The target is a RiboL-PSP-HEPN domain-containing protein from Gammaproteobacteria.

Target sequence: MSHKVQIYPHNDLFNLAYYQLGVINKKVQDGIEDAVGLDCMSCLISLAFTTEALVNFIGKKRVQRWKERDFYKSKMEKVCAQAGVAFSKHTEPYKTLWELKELRDSIAHGKPVELQTEIKDRDELRKAMECEWDKKLVPDYVNSAYDQVKEFERLLFENCKISVGETITSAVLLPK

Starting minibinder: MIKKIDVYDYGNSLEIIAYDEDGEETIYIFRNALQAREEGYLYNSDGELVEFDSSEEFIEFFKKYVIEEEEKR

Predicted starting complex, target first:
């Protein structure tokens, strides 16, 4: 009896991000604002992890002497070179991919902030509570980020000749 | 040589059973299908983008993939 199991984190994470985006877009369609910011944060975190998982997947499959624990920028540059393209933090899709990495790092390493200030009304108090990432917790940004990660995946899979058998979490049970 | 293929569609996963001439079963399980099903494309065995407009075409894509894999054995 023979088994083959292939678990691809980029596939699992991207499928999760897709599902989360569906929740966001359904709420927007229905005029529901409840917890949309939390849904957006969850989806953006999933997209950031998807991006790194894609980089590590291509690196392991196509880049000689791949070092998974290398710096993120170095890994991205090597994977892009393998795909015949140049990485630049200033052009899409890489601009958004970099923003996702920075958002994830900001969330993961954010320090508690305690403020004591002269607040005159509720609007000033509400504004004082905003964080840098709060500006990105909106459906339009999340949809755009999803599209950019998808474009990055497409670019990598086409240029590196990745087949469905190399990219989908799957299992095969062979006969005896 | 494949004599029969059964498909069990669970939405986010597919199970495909290929039966050879002797009735021996090879079972394929594919997970995380929701994204691909709704977006209407996947990459085939050659890494080329393949579009489909229906759940039937989506299932046929995986049946073709299974047939190709069984022919390699």
């Amino acid at each position: 009896m023979s088994h083959k199991v292939q678990i691809y984190p980029h596939n699992d994470l991207f499928n999760l991000a897709y599902y989360q985006l569906g929740v966001i877009n359904k709420k927007v369609q229905d005029g529901i604002e409840d917890a949309v910011g939390l849904d957006c944060m969850s989806c953006l975190i999933s997209l950031a992890f998807t991006t790194e998982a894609l980089v590590n997947f291509i690196g392991k499959k196509r880049v000689q002497r791949w070092k998974e624990r290398d710096f993120y920028k170095s890994k991205m540059e090597k994977v892009c070179a393998q795909a015949g393209v140049a990485f630049s933090k200033h052009t899409e899709p890489y601009k958004t991919l970099w923003e996702l990495k920075e958002l994830r790092d900001s969330i993961a390493h954010g320090k508690p902030v305690e403020l004591q200030t002269e607040i005159k009304d509720r609007d000033e108090l509400r504004k004082a509570m905003e964080c840098e990432w709060d500006k990105k917790l909106v459906p339009d940004y999340v949809n755009s980020a999803y599209d950019q990660v998808k474009e990055f995946e497409r670019l990598l899979f086409e240029n590196c000749k990745i087949s469905v058998g190399e990219t989908i979490t799957s299992a095969v049970l062979l006969p005896k | 040589m494949i004599k029969k293929i059964d498909v069990y569609d669970y939405g986010n996963s597919l199970e495909i059973i290929a039966y050879d001439e002797d009735g021996e079963e090879t079972i394929y399980i594919f997970r995380n299908a929701l994204q691909a099903r709704e977006e209407g494309y996947l990459y085939n065995s050659d890494g080329e983008l393949v579009e489909f407009d229906s759940s039937e075409e989506f299932i046929e894509f995986f049946k073709k993939y299974v047939i190709e894999e069984e022919e390699k054995r």

Nothing here was measured experimentally; all structures and binding effects are computational predictions.

## Round 1: N44D

What does a negative charge, N44D, do in the binder's fourth strand? Predicted affinity stays about level. N44 only grazes the target's S163 and V164, and aspartate does much the same while also brushing I162. Such light contact probably leaves the charge little to act on, and the starting design remains the parent sequence.

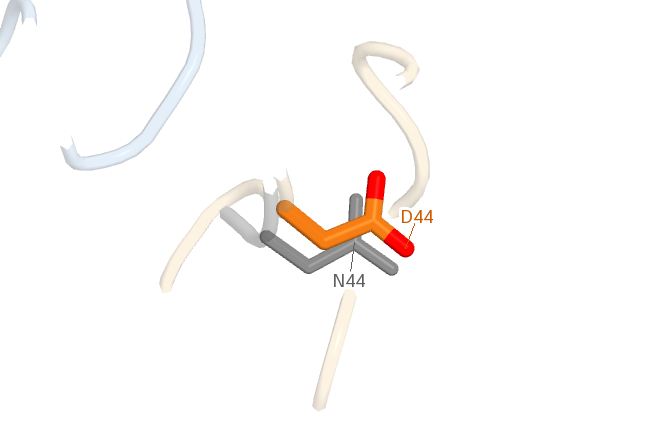
N44D has no target residue near enough to draw; close-ups show old side chains in gray, new ones in orange and target residues in blue. The close-ups each come from a single predicted structure, whose polar contacts are dashed; the text goes by what most predictions agree on, which may be fewer bonds.

## Round 2: E39N

How does the binder's first helix respond to E39N? Computed binding hardly moves. E39 makes a hydrogen bond to the target's Y146 and a salt bridge with K150, whereas the shorter, neutral asparagine just rests against K150. Those bonds appear dispensable, but the edit offers no gain and is left behind.

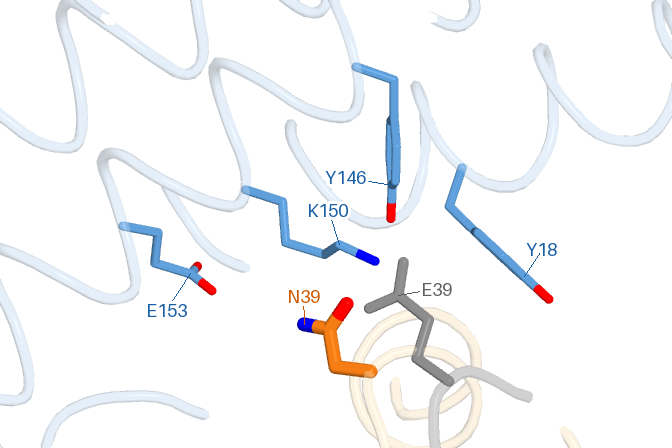
E39N with the target's Y18, Y146, K150 and E153.

## Round 3: T26V and L42F

What comes of pairing T26V, in the third strand, with L42F, in the fourth? Predicted affinity increases. Valine trades threonine's hydroxyl for a methyl group and touches the target's P175 as well as L174. L42 has no lasting target contact, but phenylalanine reaches V164, T167 and I168.

Both edits plausibly bury more nonpolar surface, though neither can be credited alone. Both enter the parent sequence.

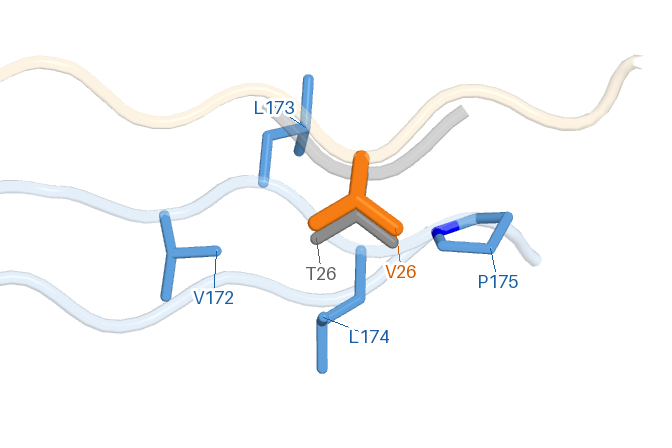
T26V with the target's V172, L173, L174 and P175.

## Round 4: R73L

Does R73L, at the binder's C-terminus, make a difference? Computed binding is essentially unchanged. The arginine lies against the target's L174, while leucine finds no stable partner. That contact seems to contribute little, and the parent sequence keeps R73.

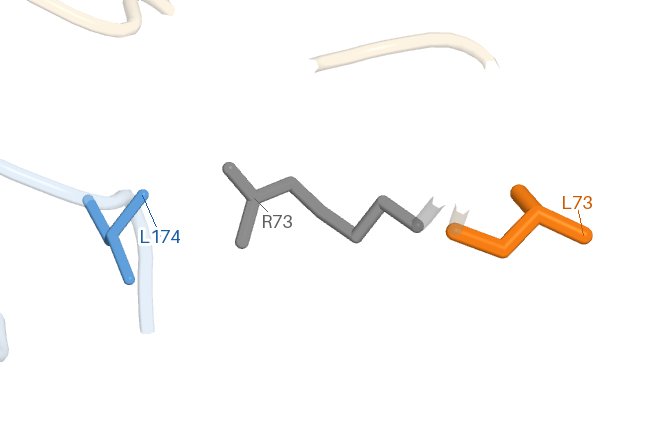
R73L with the target's L174.

## Round 5: Y65W

What about a larger aromatic, Y65W, in the second helix? Computed binding goes down. Tryptophan touches the target's V164 and G165 just as tyrosine does, so its own contacts do not explain the drop. The binder's F42 loses touch with the target's T167, which may mean the bigger ring disturbs nearby packing. Y65 stays.

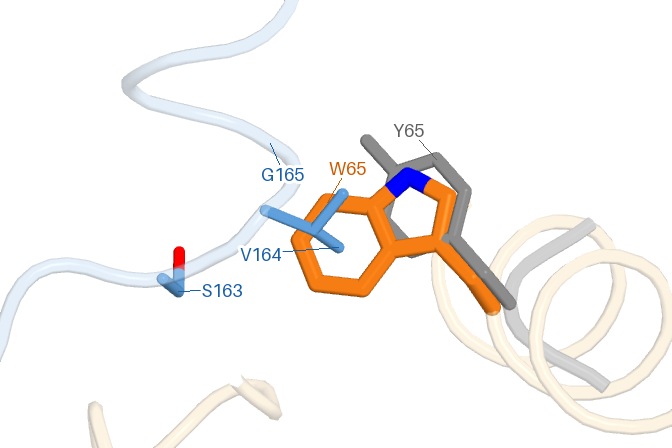
Y65W with the target's S163, V164 and G165.

## Round 6: E38R and R73E

What happens when E38R and R73E reverse two charges at once? Predicted affinity decreases sharply, and the edits are discarded. In the parent sequence, E38 sits against the target's Y18 and R73 against L174. The variant yields no reliable bound structure, so there are no new contacts to read. Round 4 suggests R73 is replaceable, but glutamate may behave differently from leucine, and either reversal could be responsible.

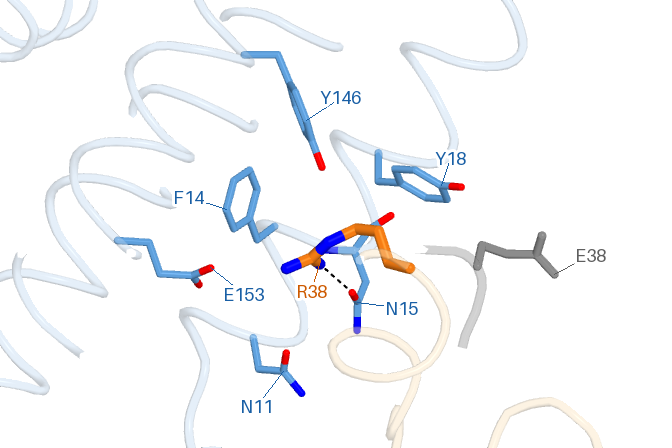
E38R with the target's N11, F14, N15, Y18, Y146 and E153.

## Round 7: F30A

Suppose F30A trims a ring from the third strand: what follows? Computed binding goes down. F30 nestles against the target's I168 and S170, whereas alanine only skims these and T169. Other binder residues adjust, with F58 gaining contact with the target's I168 and F62 losing it, but apparently nothing replaces the ring. The parent sequence retains F30.

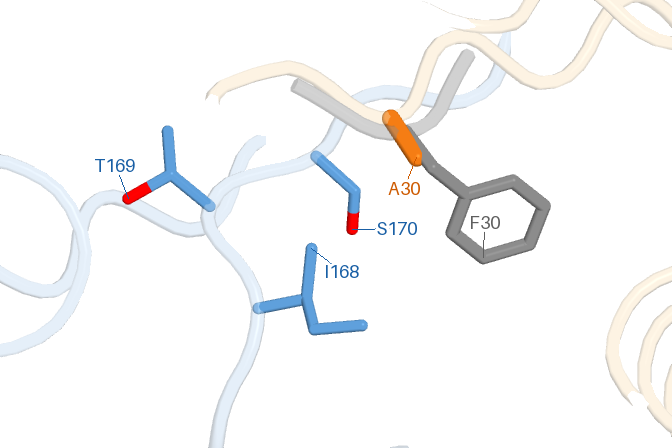
F30A with the target's I168, T169 and S170.

## Round 8: F30Q

And how does a longer, polar replacement, F30Q, fare? Predicted affinity decreases steeply, and no bound arrangement can be modelled with confidence. Together with round 7, this suggests the site beside the target's I168 needs nonpolar bulk. Alanine would leave a gap, while glutamine might bury an amide without hydrogen-bond partners. Again F30 stays.

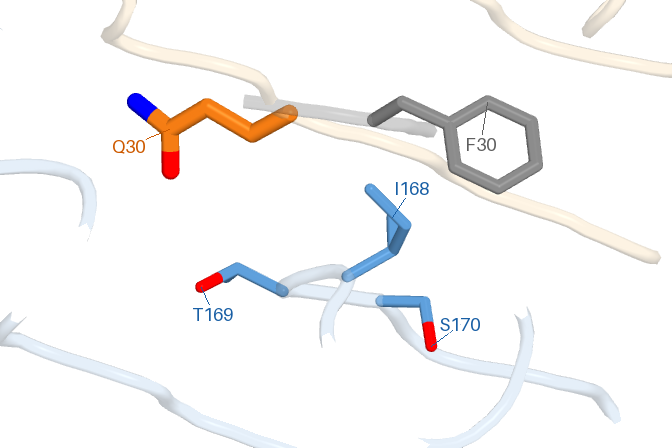
F30Q with the target's I168, T169 and S170.

## Round 9: Q35R

What does Q35R bring to the first helix? Computed binding goes up. Q35 lies against the target's F14 and Y18, hydrogen-bonds to Y146 and makes a backbone hydrogen bond with N15. Arginine preserves all of this and adds a salt bridge with the target's E153.

Its long stem can cover the aromatic rings while its charged tip reaches the acid, which likely explains the gain. R35 joins the parent sequence.

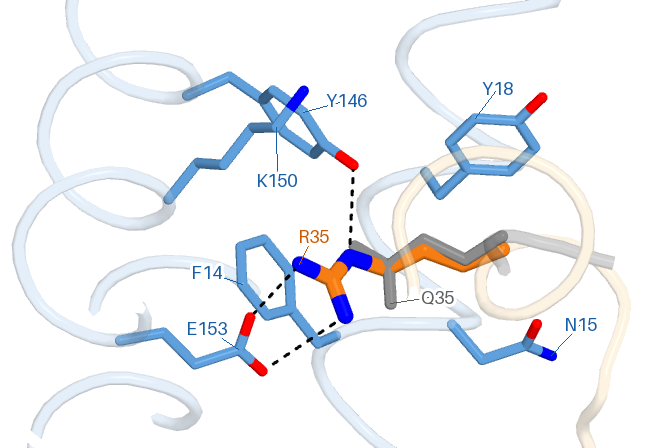
Q35R with the target's F14, N15, Y18, Y146, K150 and E153.

## Round 10: N44P

Back in the fourth strand, what is the effect of N44P? Predicted affinity decreases. Here N44 has no persistent target contact, while proline touches the target's K161, I162 and S163, and the binder's F42 loses V164.

Since aspartate was tolerated, the likely problem is proline's backbone, which is rigid and cannot donate a hydrogen bond. Added contacts need not mean a better fit, and N44 is kept.

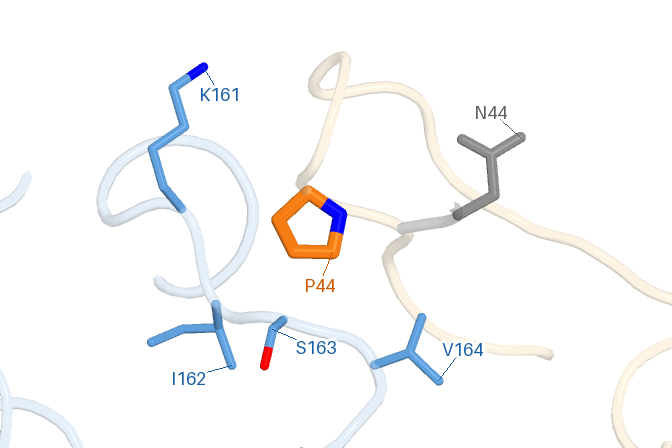
N44P, with the old binder overlaid on the new pose, beside the target's K161, I162, S163 and V164.

## Round 11: V26P and E38W

Where do V26P and E38W lead together? Computed binding goes down a long way. P26 gives up valine's contacts with the target's L174 and P175 and makes a backbone hydrogen bond with H3 instead. W38 loses glutamate's contact with the target's Y18.

The binder's E24 and I27 also lose their packing against the target's P175 and L173. Proline may be distorting the third strand, though tryptophan could share the blame. Neither edit is retained.

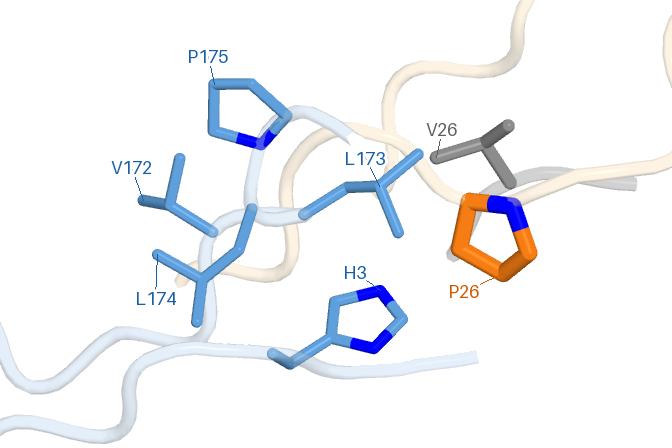
V26P with the target's H3, V172, L173, L174 and P175.

## Round 12: N32H and L34D

How do N32H and L34D play out around the start of the first helix? Predicted affinity decreases. Histidine keeps asparagine's hydrogen bond to the target's D12 but loses the one to N15. Aspartate hydrogen-bonds to the target's Y19, but forfeits leucine's contact with Y18 and its backbone bond to N15.

Weaker engagement of N15 or reduced cover over Y18 could each account for the result. The parent sequence is unchanged.

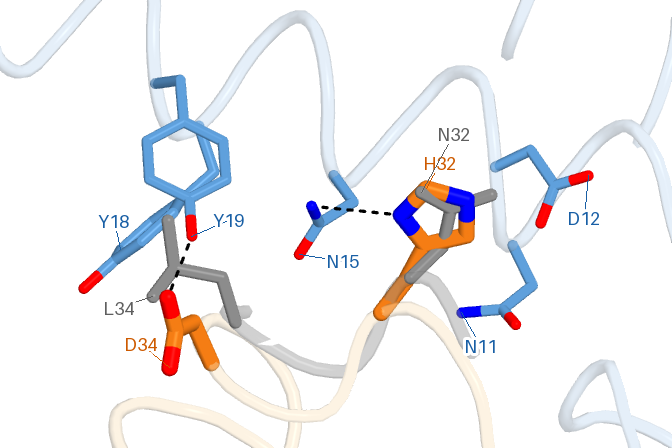
N32H and L34D with the target's N11, D12, N15, Y18 and Y19.

## Round 13: N12D and I27N

What if a binder loop takes N12D and the third strand takes I27N? Computed binding goes down, and both edits are dropped. The contacts do not show why: position 12 still hydrogen-bonds to the target's N15, and position 27 keeps its backbone pairing and packing with L173. Asparagine may be a poorer neighbor for leucine than isoleucine is, or the new charge may be unfavorable.

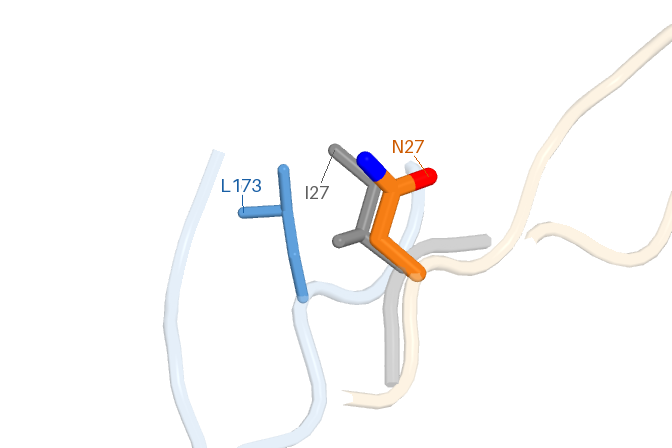
I27N with the target's L173.

## Round 14: E51Q

What does neutralizing the fifth strand's glutamate with E51Q do? Predicted affinity holds roughly steady. E51 forms a salt bridge with the target's R154, while glutamine has no consistent target contact. As in round 2, a salt bridge seems expendable, perhaps because water competes for the charges. The parent sequence keeps E51.

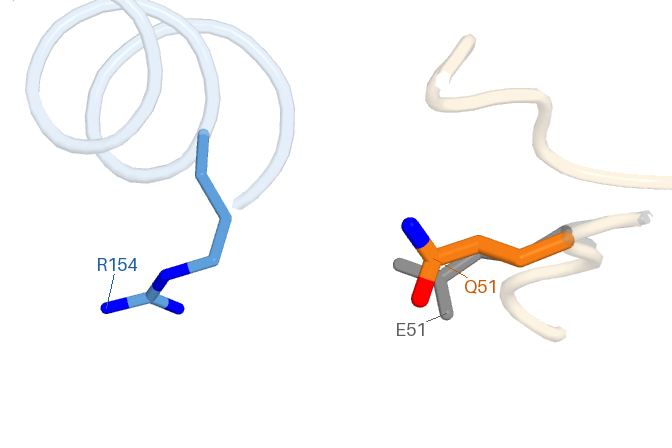
E51Q with the target's R154.

## Round 15: V26T and N32D

What results from the reversal V26T combined with N32D? Predicted affinity decreases. Threonine keeps contact with the target's L174 but loses P175. Aspartate still hydrogen-bonds to the target's N15, but where asparagine bonded to the target's D12, two negative charges now sit close together. Repulsion and lost packing are both plausible causes, and neither edit goes forward.

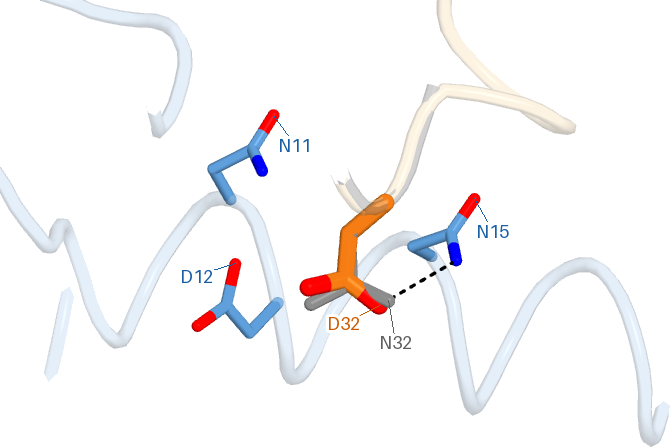
N32D with the target's N11, D12 and N15.

## Round 16: R35Q and F61I

How does the design respond to R35Q alongside F61I in the second helix? Computed binding goes down substantially. Glutamine loses arginine's salt bridge with the target's E153 and its hydrogen bond to Y146. Isoleucine scarcely reaches the target's V164, which phenylalanine rests against.

Round 9 suggests that giving up arginine is part of the cost, and thinner packing at V164 may add to it. R35 and F61 both stay.

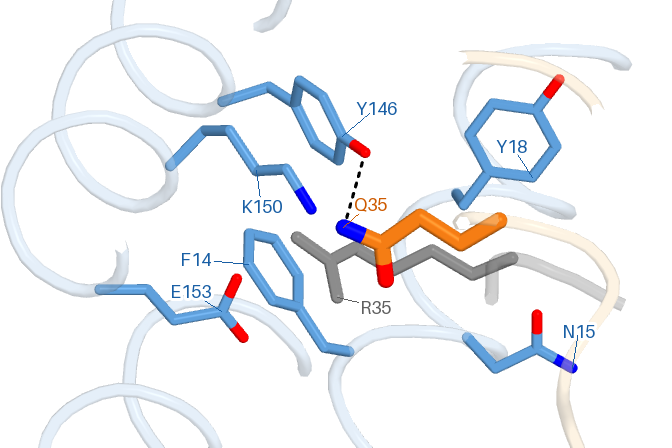
R35Q with the target's F14, N15, Y18, Y146, K150 and E153.

## Round 17: A33I

What does a branched side chain, A33I, do in the first helix? Predicted affinity increases. Alanine only brushes the target's N15 and I168, while isoleucine settles against I168. The binder's F62 loses its own contact with that residue, but isoleucine probably fills the nonpolar space more snugly. I33 is adopted.

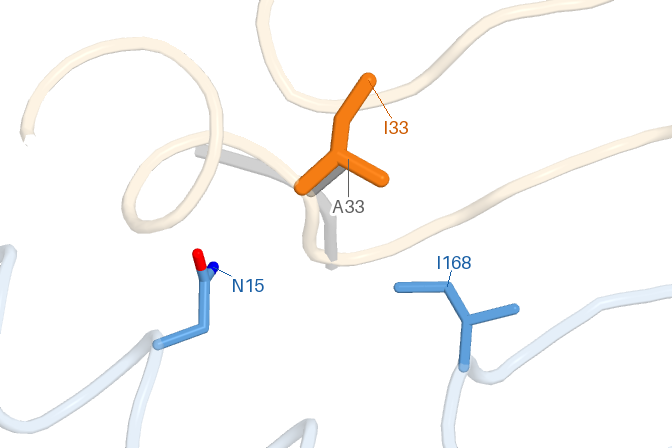
A33I with the target's N15 and I168.

## What does this target want?

The best design carries T26V, A33I, Q35R and L42F, and its predicted affinity is far higher than the starting design's, with a confidently modelled interface.

Final sequence: MIKKIDVYDYGNSLEIIAYDEDGEEVIYIFRNILRAREEGYFYNSDGELVEFDSSEEFIEFFKKYVIEEEEKR

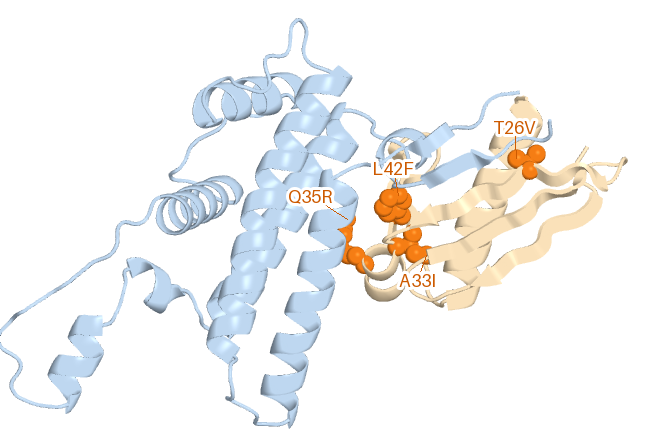
The final complex, with the target in pale blue, the binder in pale orange and side chains changed from the start as orange spheres.

The predictions favor a binder that pairs its backbone with the target's C-terminal stretch: binder residues 27, 29 and 31 with L173, A171 and T169, and residues 43 and 44 with V164. Around that frame they favor nonpolar side chains, with the binder's F30, I33 and F42 against the target's I168, and F42, F61 and Y65 around V164. The binder's V26 and I27 cover the target's L173 to P175. Support is most direct for F30, I33 and Y65, each tested alone.

On the target's helical face, the predictions favor the binder's R35 lying across F14 and Y18 to reach E153. Less certainly, they favor a neutral N32 bonding to the target's D12 and N15, with L34 against Y18. The binder's E39, E51 and R73 each tolerate the uncharged replacement tried.

The predictions disfavor alanine or glutamine at binder position 30, proline at 44 and tryptophan at 65. Paired edits also counsel caution with proline at 26, acids at 32 and 34, arginine or tryptophan at 38, and a smaller side chain at 61.